# Tuning a minibinder against the YcgR PilZN domain

The binder covers a patch of β-strands and neighbouring loops on a bacterial target, the type III secretion system flagellar brake protein YcgR PilZN domain-containing protein. The patch mixes aliphatic side chains with threonines, histidines and a few charges, and the helical, 94-residue minibinder meets it mainly through its first two helices. All structures and binding effects described here are computed, not measured.

Target sequence: MSEQSDFILRTAGLFAGSTLGGFGLMKLFTRKKPPVPEINAVLRIVTSGAAYRSHFVGVTPEGWTFTPPLQRDNYVPLKVGEPMIVETVMAGGVMIFQTFLKARHERPSILVAAVPKTWRLEDRRDALRIGEVGHLQTKLDGDRVGLIDISACGARIRSQAARTPGDRVKLEIAGMAEAIYAWVLDTTRKGDRYVVRLRFEEAADLQGLMA

Starting binder: SEYPFEYPAFNAFMIQRGLPPGKIKRLAKMLRQIYVENSTPEEKREAERLLRSGDMEGLERFIRRMARKLGLDDEELIKELIEVLREFVEARRQ

The two are predicted to dock like this:
């Protein structure tokens, strides 16, 4: 299914029975291009089971290019088609985008990712984190967990089990009408528990928590 | 391969050599202006032929011709680009 068709189908479903369809429809087909990182920008690449560091090389007709991460002079074995979540710092804040490995070239070794179709630039000024949320009953994929803090773009949770970077998870918080779908960015052991950092697929509406 | 990939390959070379980030940015910008943005297909094929054959005298003449055509007069940066291109060509032959 193409990105255009998927976008249209989801938006068409929203217009069934809506009196504001005209204004919403005008915005359906306006997309901004992803901001392009600067050459040599540090990339944190989260794949199935691991996170790696790389550097942005540039844009080509094939897609966005970056250096393969090296581990003791060996390339990390990323597979073509492998989905990736990439985090990078920019002048406008922290960019997080979703893509996949499209190609590998040699001499020199360069990896090519598809141009991201799903991305978010988190302005550091808008990254308000709410820290007094530990009382809210929270589940991650059905498991009871502690909520450390939350923003519109992500959350930290306390769990008895480690979570694998790159996994897609479902977060449920008492007081919120809808579940939040997110990716695991990392898991850090802290004492007898783990702190798991999540990045939301879509911005969360936190008003229900502020009441 | 159908590789018009010389610009990203050059950028990757500079990054992997550990050149200072400010130099990488300036050199990449100049080569982008010359090769990517302002070369005709014939000029791109000329540059690729020169690079593939390792003809550094030809590459230097190409870069200087394009710099004159585009009004790029930062002689020190042009010299640095040519020198890094020489290293790149030599590394590709290894």
């Amino acid at each position: 299914m193409s990105e255009q068709s998927d976008f249209i189908l989801r938006t068409a479903g929203l217009f069934a029975g809506s009196t504001l369809g005209g204004f919403g429809l005008m915005k359906l087909f306006t997309r901004k291009k992803p901001p392009v990182p600067e050459i040599n920008a540090v990339l944190r690449i989260v794949t199935s089971g691991a996170a790696y560091r790389s550097h942005f090389v540039g844009v080509t007709p094939e897609g966005w290019t970056f250096t393969p991460p090296l581990q003791r002079d060996n390339y990390v074995p990323l597979k073509v088609g492998e989905p990736m979540i990439v985090e990078t710092v920019m002048a406008g804040g922290v960019m997080i985008f979703q893509t996949f490995l499209k190609a590998r070239h040699e001499r020199p070794s360069i990896l090519v990712a598809a141009v991201p179709k799903t991305w978010r630039l988190e302005d550091r000024r808008d990254a308000l984190r709410i820290g007094e949320v530990g009382h809210l009953q929270t589940k991650l994929d059905g498991d009871r967990v502690g909520l450390i803090d939350i923003s519109a773009c992500g959350a930290r949770i306390r769990s008895q089990a480690a979570r694998t970077p790159g996994d897609r998870v479902k977060l449920e918080i008492a007081g919120m009408a809808e579940a939040i779908y997110a990716w695991v960015l990392d898991t850090t052991r802290k004492g007898d528990r783990y702190v798991v950092r999540l990045r939301f697929e879509e911005a969360a509406d936190l008003q229900g928590l502020m009441a | 391969s159908e590789y018009p990939f010389e610009y990203p390959a050059f950028n990757a070379f500079m990054i992997q050599r550990g050149l200072p980030p400010g130099k990488i940015k300036r050199l990449a910008k100049m080569l982008r202006q010359i090769y990517v943005e302002n070369s005709t297909p014939e000029e791109k094929r000329e540059a690729e032929r020169l690079l593939r054959s390792g003809d550094m005298e030809g590459l230097e003449r190409f870069i200087r011709r394009m710099a004159r055509k585009l009004g790029l007069d930062d002689e020190e940066l042009i010299k640095e680009l040519i020198e890094v291109l020489r290293e790149f060509v030599e590394a590709r032959r290894q």

Each candidate is made from, and compared with, the best design so far, called the reference. Substitutions are always in the binder.

## 1. Lysine 25 to arginine

Lys25, in helix 2, forms a salt bridge with the target's Glu38. The modelled interface is essentially unchanged, and the reference stays. Arginine keeps the charge but only grazes Glu38, suggesting that a close ion pair is dispensable here.

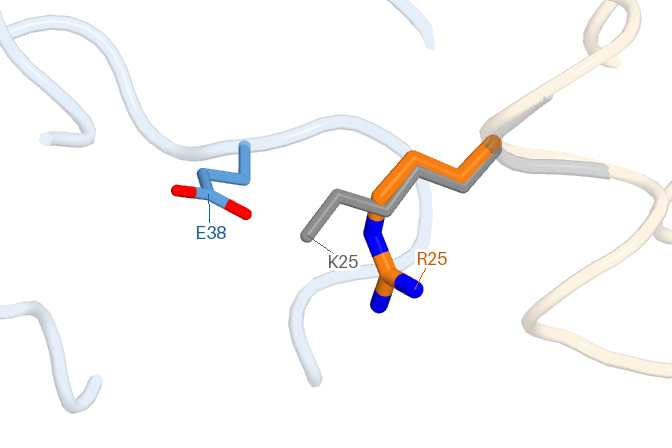
Lysine 25 to arginine beside the target's Glu38, with the old side chain gray, the new one orange and target residues blue. The close-ups each come from a single predicted structure, whose polar contacts are dashed; only those that persist from model to model count as bonds in the text.

## 2. Alanine 28 to phenylalanine

Ala28, also in helix 2, lightly touches the target's Ile39. The substitution is expected to hurt severely and is dropped. No reliable binding arrangement emerges, perhaps because a ring cannot fit where a methyl group sat.

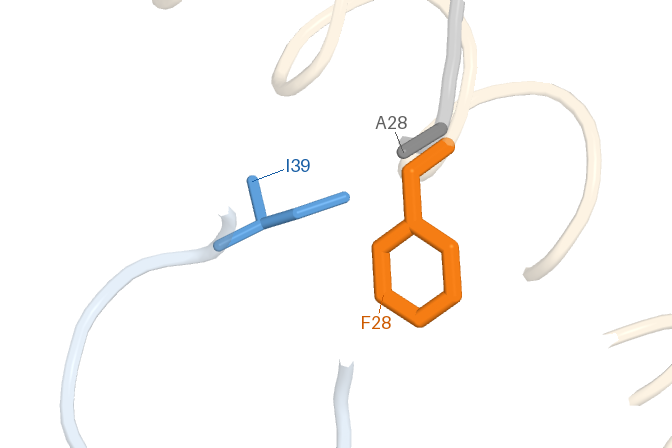
Alanine 28 to phenylalanine, overlaid on the reference pose, near the target's Ile39.

## 3. Glutamine 16 to glutamate

From helix 1, Gln16 brushes the target's Thr67, Pro68, Pro108 and Ser109. The modelled interface deteriorates, so glutamine stays. The candidate's placement is uncertain. Glutamate has a similar shape but is charged and cannot donate a hydrogen bond, either of which may matter.

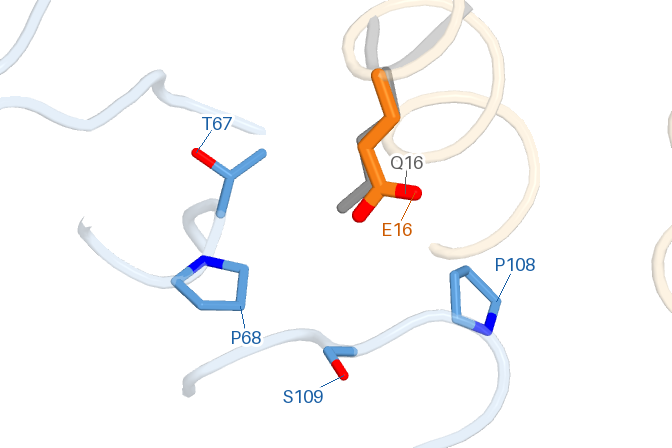
Glutamine 16 to glutamate with the target's Thr67, Pro68, Pro108 and Ser109.

## 4. Phenylalanine 13 to tyrosine, proline 21 to histidine

Phe13, in helix 1, has no lasting target contact, while Pro21, in helix 2, skims the target's Asn40. Together the substitutions are expected to help, and both enter the reference. His21 hydrogen-bonds to Asn40, Tyr13 grazes the target's Pro108, and the binder's Tyr3 now rests against target residues Thr60 and Pro61. The hydrogen bond is a plausible cause, but neither substitution is tested alone.

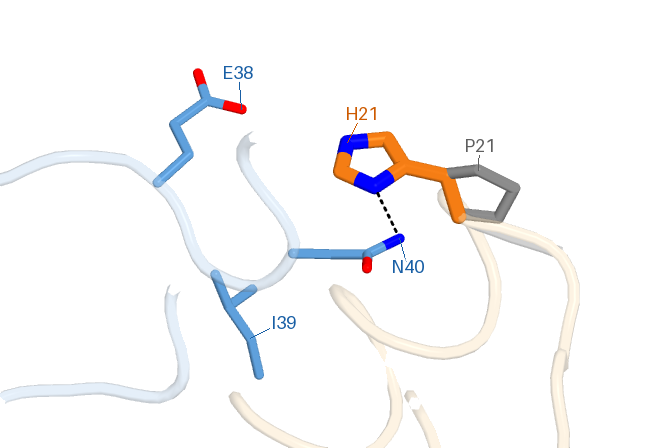
Proline 21 to histidine beside the target's Glu38, Ile39 and Asn40.

## 5. Alanine 91 to tyrosine

Ala91, in helix 5, makes no persistent contact with the target. With tyrosine the modelled interface improves, and this candidate becomes the reference. The ring lies against the target's Arg107 and Pro108, both good partners for an aromatic face. The binder's Arg92 also gains packing against Arg107, while its Ala9 loosens from Pro108. The longer side chain probably recruits surface that alanine could not reach.

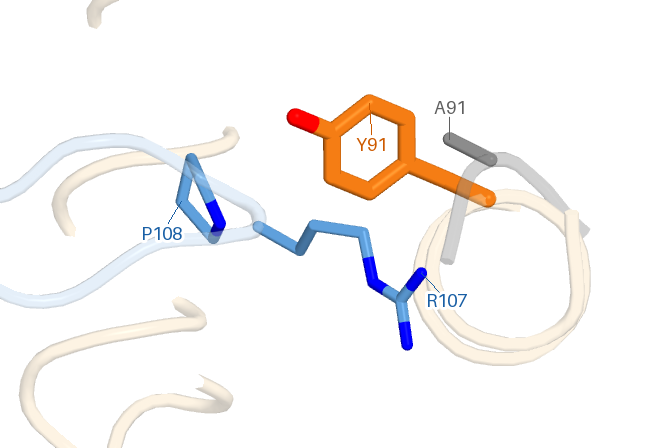
Alanine 91 to tyrosine with the target's Arg107 and Pro108.

## 6. Glutamate 2 to lysine

Glu2, in the N-terminal loop, makes glancing contact with the target's Glu106. Reversing its charge is expected to make little difference, and the reference stands. Lys2 finds no steady partner, so the apparent chance of a salt bridge goes unused.

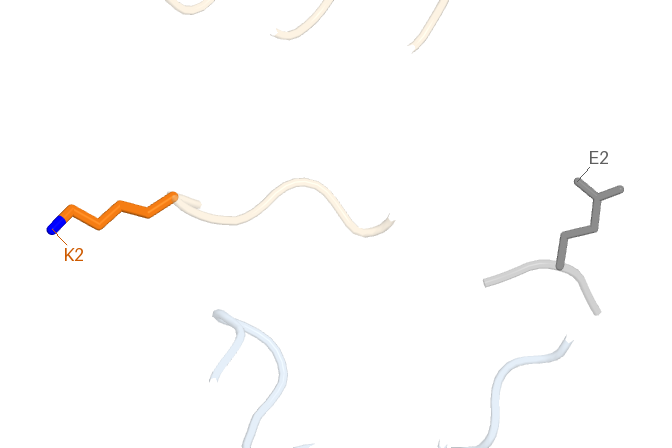
Glutamate 2 to lysine, with no target residue near enough to be drawn.

## 7. Tyrosine 3 to threonine

In the current reference, the adjacent Tyr3 only skirts the target's Thr60 and His105. The modelled interface holds level, and tyrosine is retained. Threonine lightly meets the target's Val59 and Pro61 instead, apparently trading one marginal contact for another.

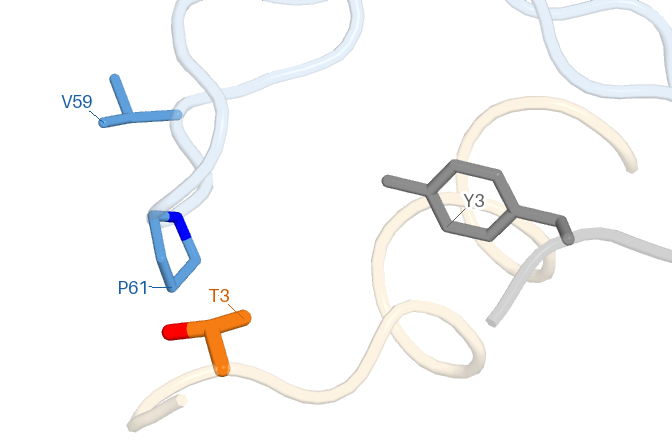
Tyrosine 3 to threonine near the target's Val59 and Pro61.

## 8. Alanine 9 to valine, glutamine 16 to tryptophan

In helix 1, Ala9 grazes the target's Pro108 and Ile110, and Gln16 now hydrogen-bonds to the backbone of the target's Ser109. This pair is expected to hurt badly, and neither is kept. The candidate has no dependable docked position. Added bulk at either site, or loss of the glutamine amide, could be responsible.

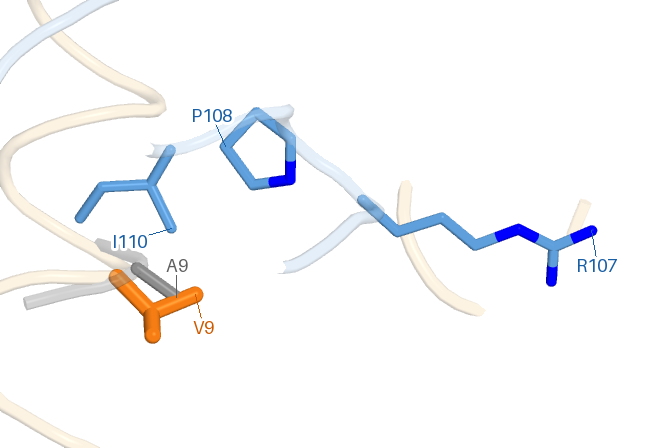
Alanine 9 to valine beside the target's Arg107, Pro108 and Ile110.

## 9. Histidine 21 to lysine

His21 holds a hydrogen bond to the target's Asn40. The modelled interface deteriorates sharply with lysine, leaving the reference in place. Lys21 scarcely reaches Asn40. A compact ring probably positions its polar atoms for this partner better than a long, flexible, charged chain does.

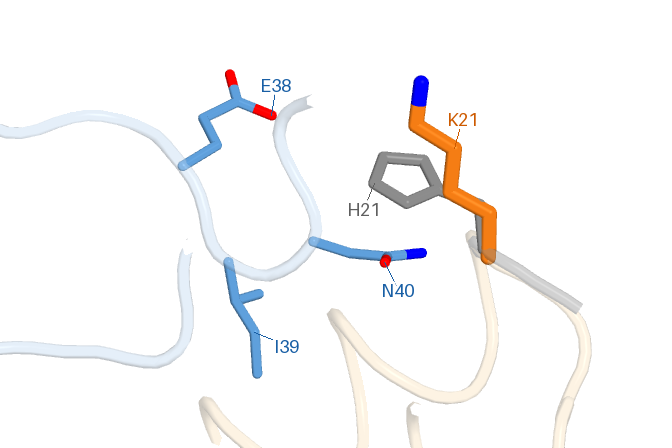
Histidine 21 to lysine with the target's Glu38, Ile39 and Asn40.

## 10. Glutamine 16 to phenylalanine

Gln16 links helix 1 to the target's Ser109 backbone through a hydrogen bond. Phenylalanine is expected to hurt greatly and is discarded. Its ring cannot make that bond and finds no stable contact in exchange. Taken with the glutamate and tryptophan candidates, this suggests that the site prefers a neutral amide.

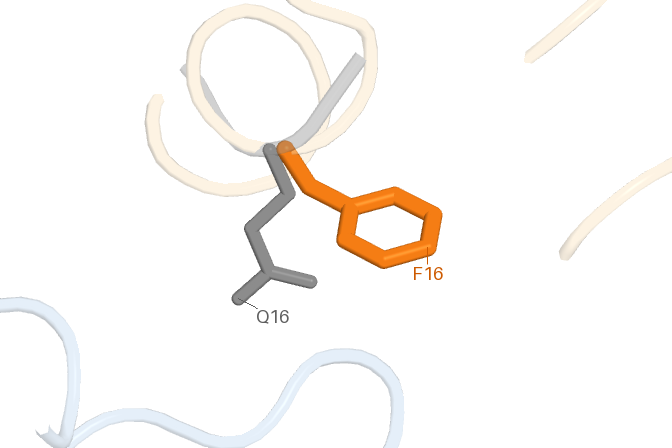
Glutamine 16 to phenylalanine, with no target residue within drawing range.

## 11. Asparagine 11 to methionine, isoleucine 24 to tyrosine

Asn11 in helix 1 and Ile24 in helix 2 both press against the target's Ile39. The modelled interface deteriorates drastically, and the reference keeps both residues. No convincing complex is predicted. Two larger side chains may overcrowd Ile39, although their effects cannot be separated.

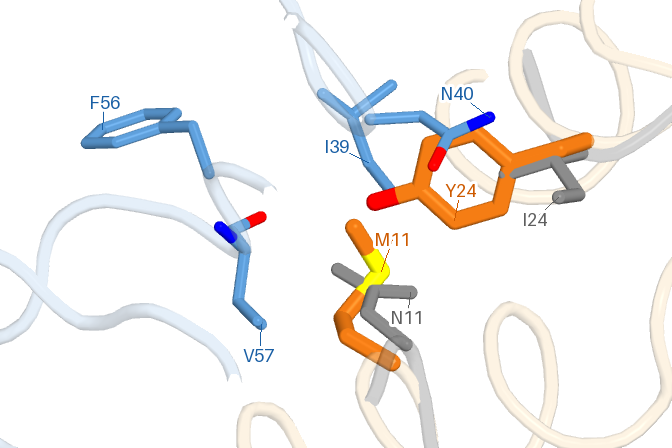
Isoleucine 24 to tyrosine and asparagine 11 to methionine, overlaid on the reference pose, with the target's Ile39, Asn40, Phe56 and Val57.

## 12. Glutamate 2 to valine

Glu2 has just its faint contact with the target's Glu106. Valine is expected neither to help nor to hurt appreciably, so it is not adopted. It brushes the target's Glu106 and Arg107. Acidic, basic and nonpolar residues thus fare alike here, as might be expected of a mobile chain end.

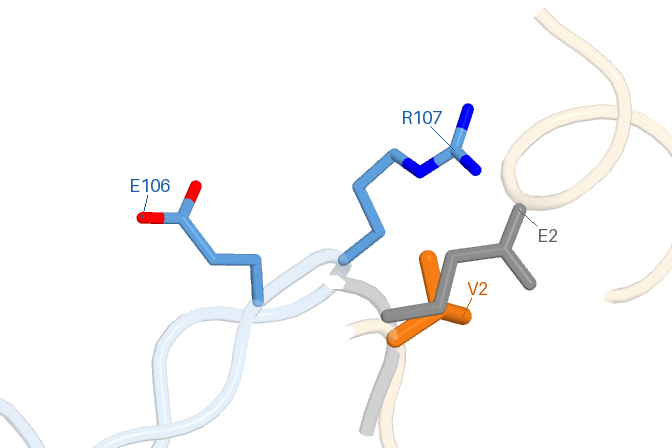
Glutamate 2 to valine near the target's Glu106 and Arg107.

## 13. Proline 8 to isoleucine

Pro8, in helix 1, rests on the target's Thr60. The modelled interface improves greatly, making this candidate the reference. Ile8 spreads across the target's Val57, Gly58, Thr60 and Thr65. Glycine's lack of a side chain probably leaves a hollow that isoleucine fills, and removing proline may also regularize the helix.

Nearby, the binder's Glu2 settles against the target's Thr60 and Pro61, and its Tyr3 forms a backbone-to-backbone hydrogen bond with the target's Val59. The binder's Arg92 gives up its packing against the target's Arg107.

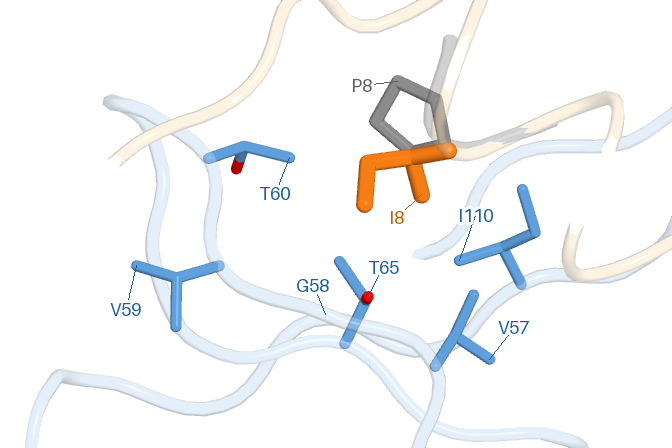
Proline 8 to isoleucine with the target's Val57, Gly58, Val59, Thr60, Thr65 and Ile110.

## 14. Isoleucine 15 to valine, lysine 25 to arginine

Ile15, in helix 1, nestles among the target's Asn40, His55, Val57 and Thr67, while Lys25 pairs with the target's Glu38. The combination is expected to hurt and is set aside. Val15 contacts the target's Ile39 but loses Val57, Arg25 merely grazes Ile39, and the binder's His21 no longer packs against Asn40. Since arginine alone was neutral in an earlier reference, the shorter valine is the likelier cause.

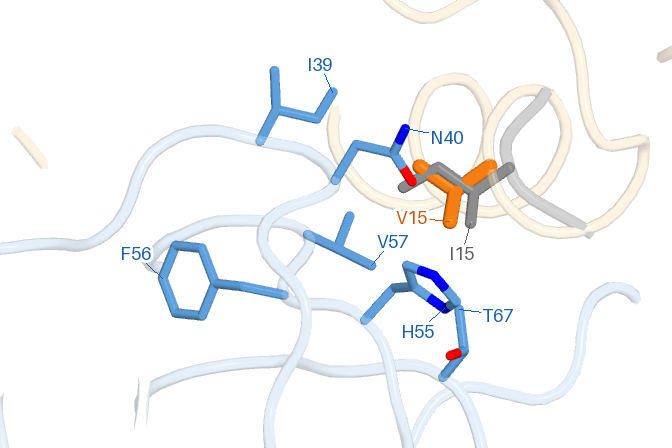
Isoleucine 15 to valine with the target's Ile39, Asn40, His55, Phe56, Val57 and Thr67.

## 15. Isoleucine 15 to glutamate, lysine 25 to arginine

Again Ile15 starts against the target's Asn40, His55, Val57 and Thr67, and Lys25 against its Glu38. Here the modelled interface deteriorates severely, and the reference is unchanged. The binder cannot be placed with confidence. This candidate differs from the previous one only at position 15, so the extra loss points to glutamate, whose charge is probably costly to bury.

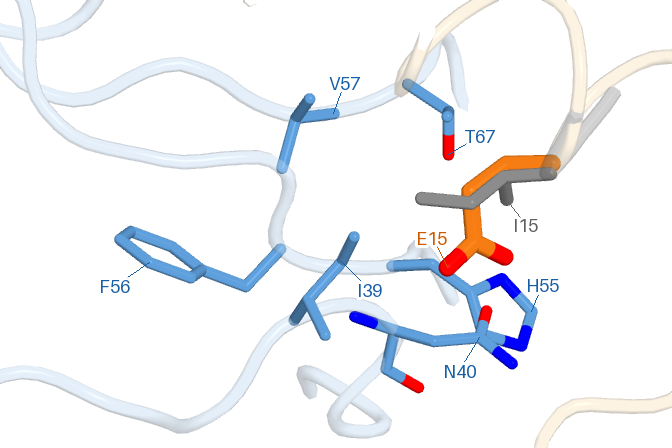
Isoleucine 15 to glutamate, overlaid on the reference pose, with the target's Ile39, Asn40, His55, Phe56, Val57 and Thr67.

## What the target wants from a binder

The best design overall is candidate 13, which carries Ile8, Tyr13, His21 and Tyr91. Its interface is confidently modelled and predicted to be far better than the starting one.

Final binder: SEYPFEYIAFNAYMIQRGLPHGKIKRLAKMLRQIYVENSTPEEKREAERLLRSGDMEGLERFIRRMARKLGLDDEELIKELIEVLREFVEYRRQ

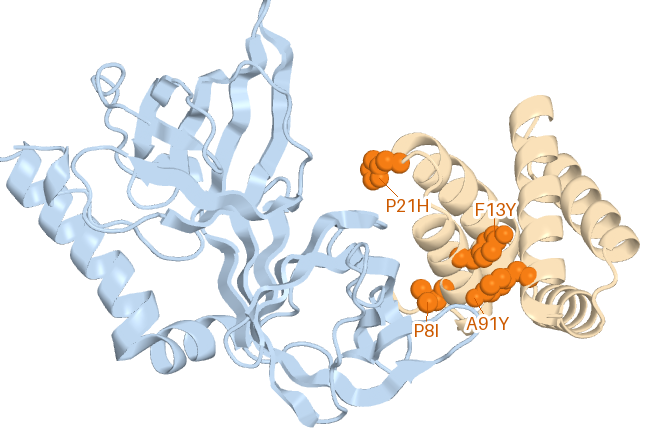
The final complex, with the target pale blue, the binder pale orange and side chains that differ from the start as orange spheres.

The predictions favor a nonpolar face on binder helix 1. Isoleucines at 8 and 15 flank the target's Val57, supported by Ala12 and, against the target's His105 and Ile110, by Phe5. Beside this core they favor specific polar partners: Gln16 for the target's Ser109 backbone and His21 for its Asn40. An aromatic ring at binder position 91 extends the interface to the target's Arg107 and Pro108.

Binder positions 2, 3 and 25 tolerate the single substitutions tried. The predictions argue against shortening or charging position 15, replacing the amide at 16, putting lysine at 21, and crowding the target's Ile39, whether by a ring at binder position 28 or by enlarging 11 and 24 together.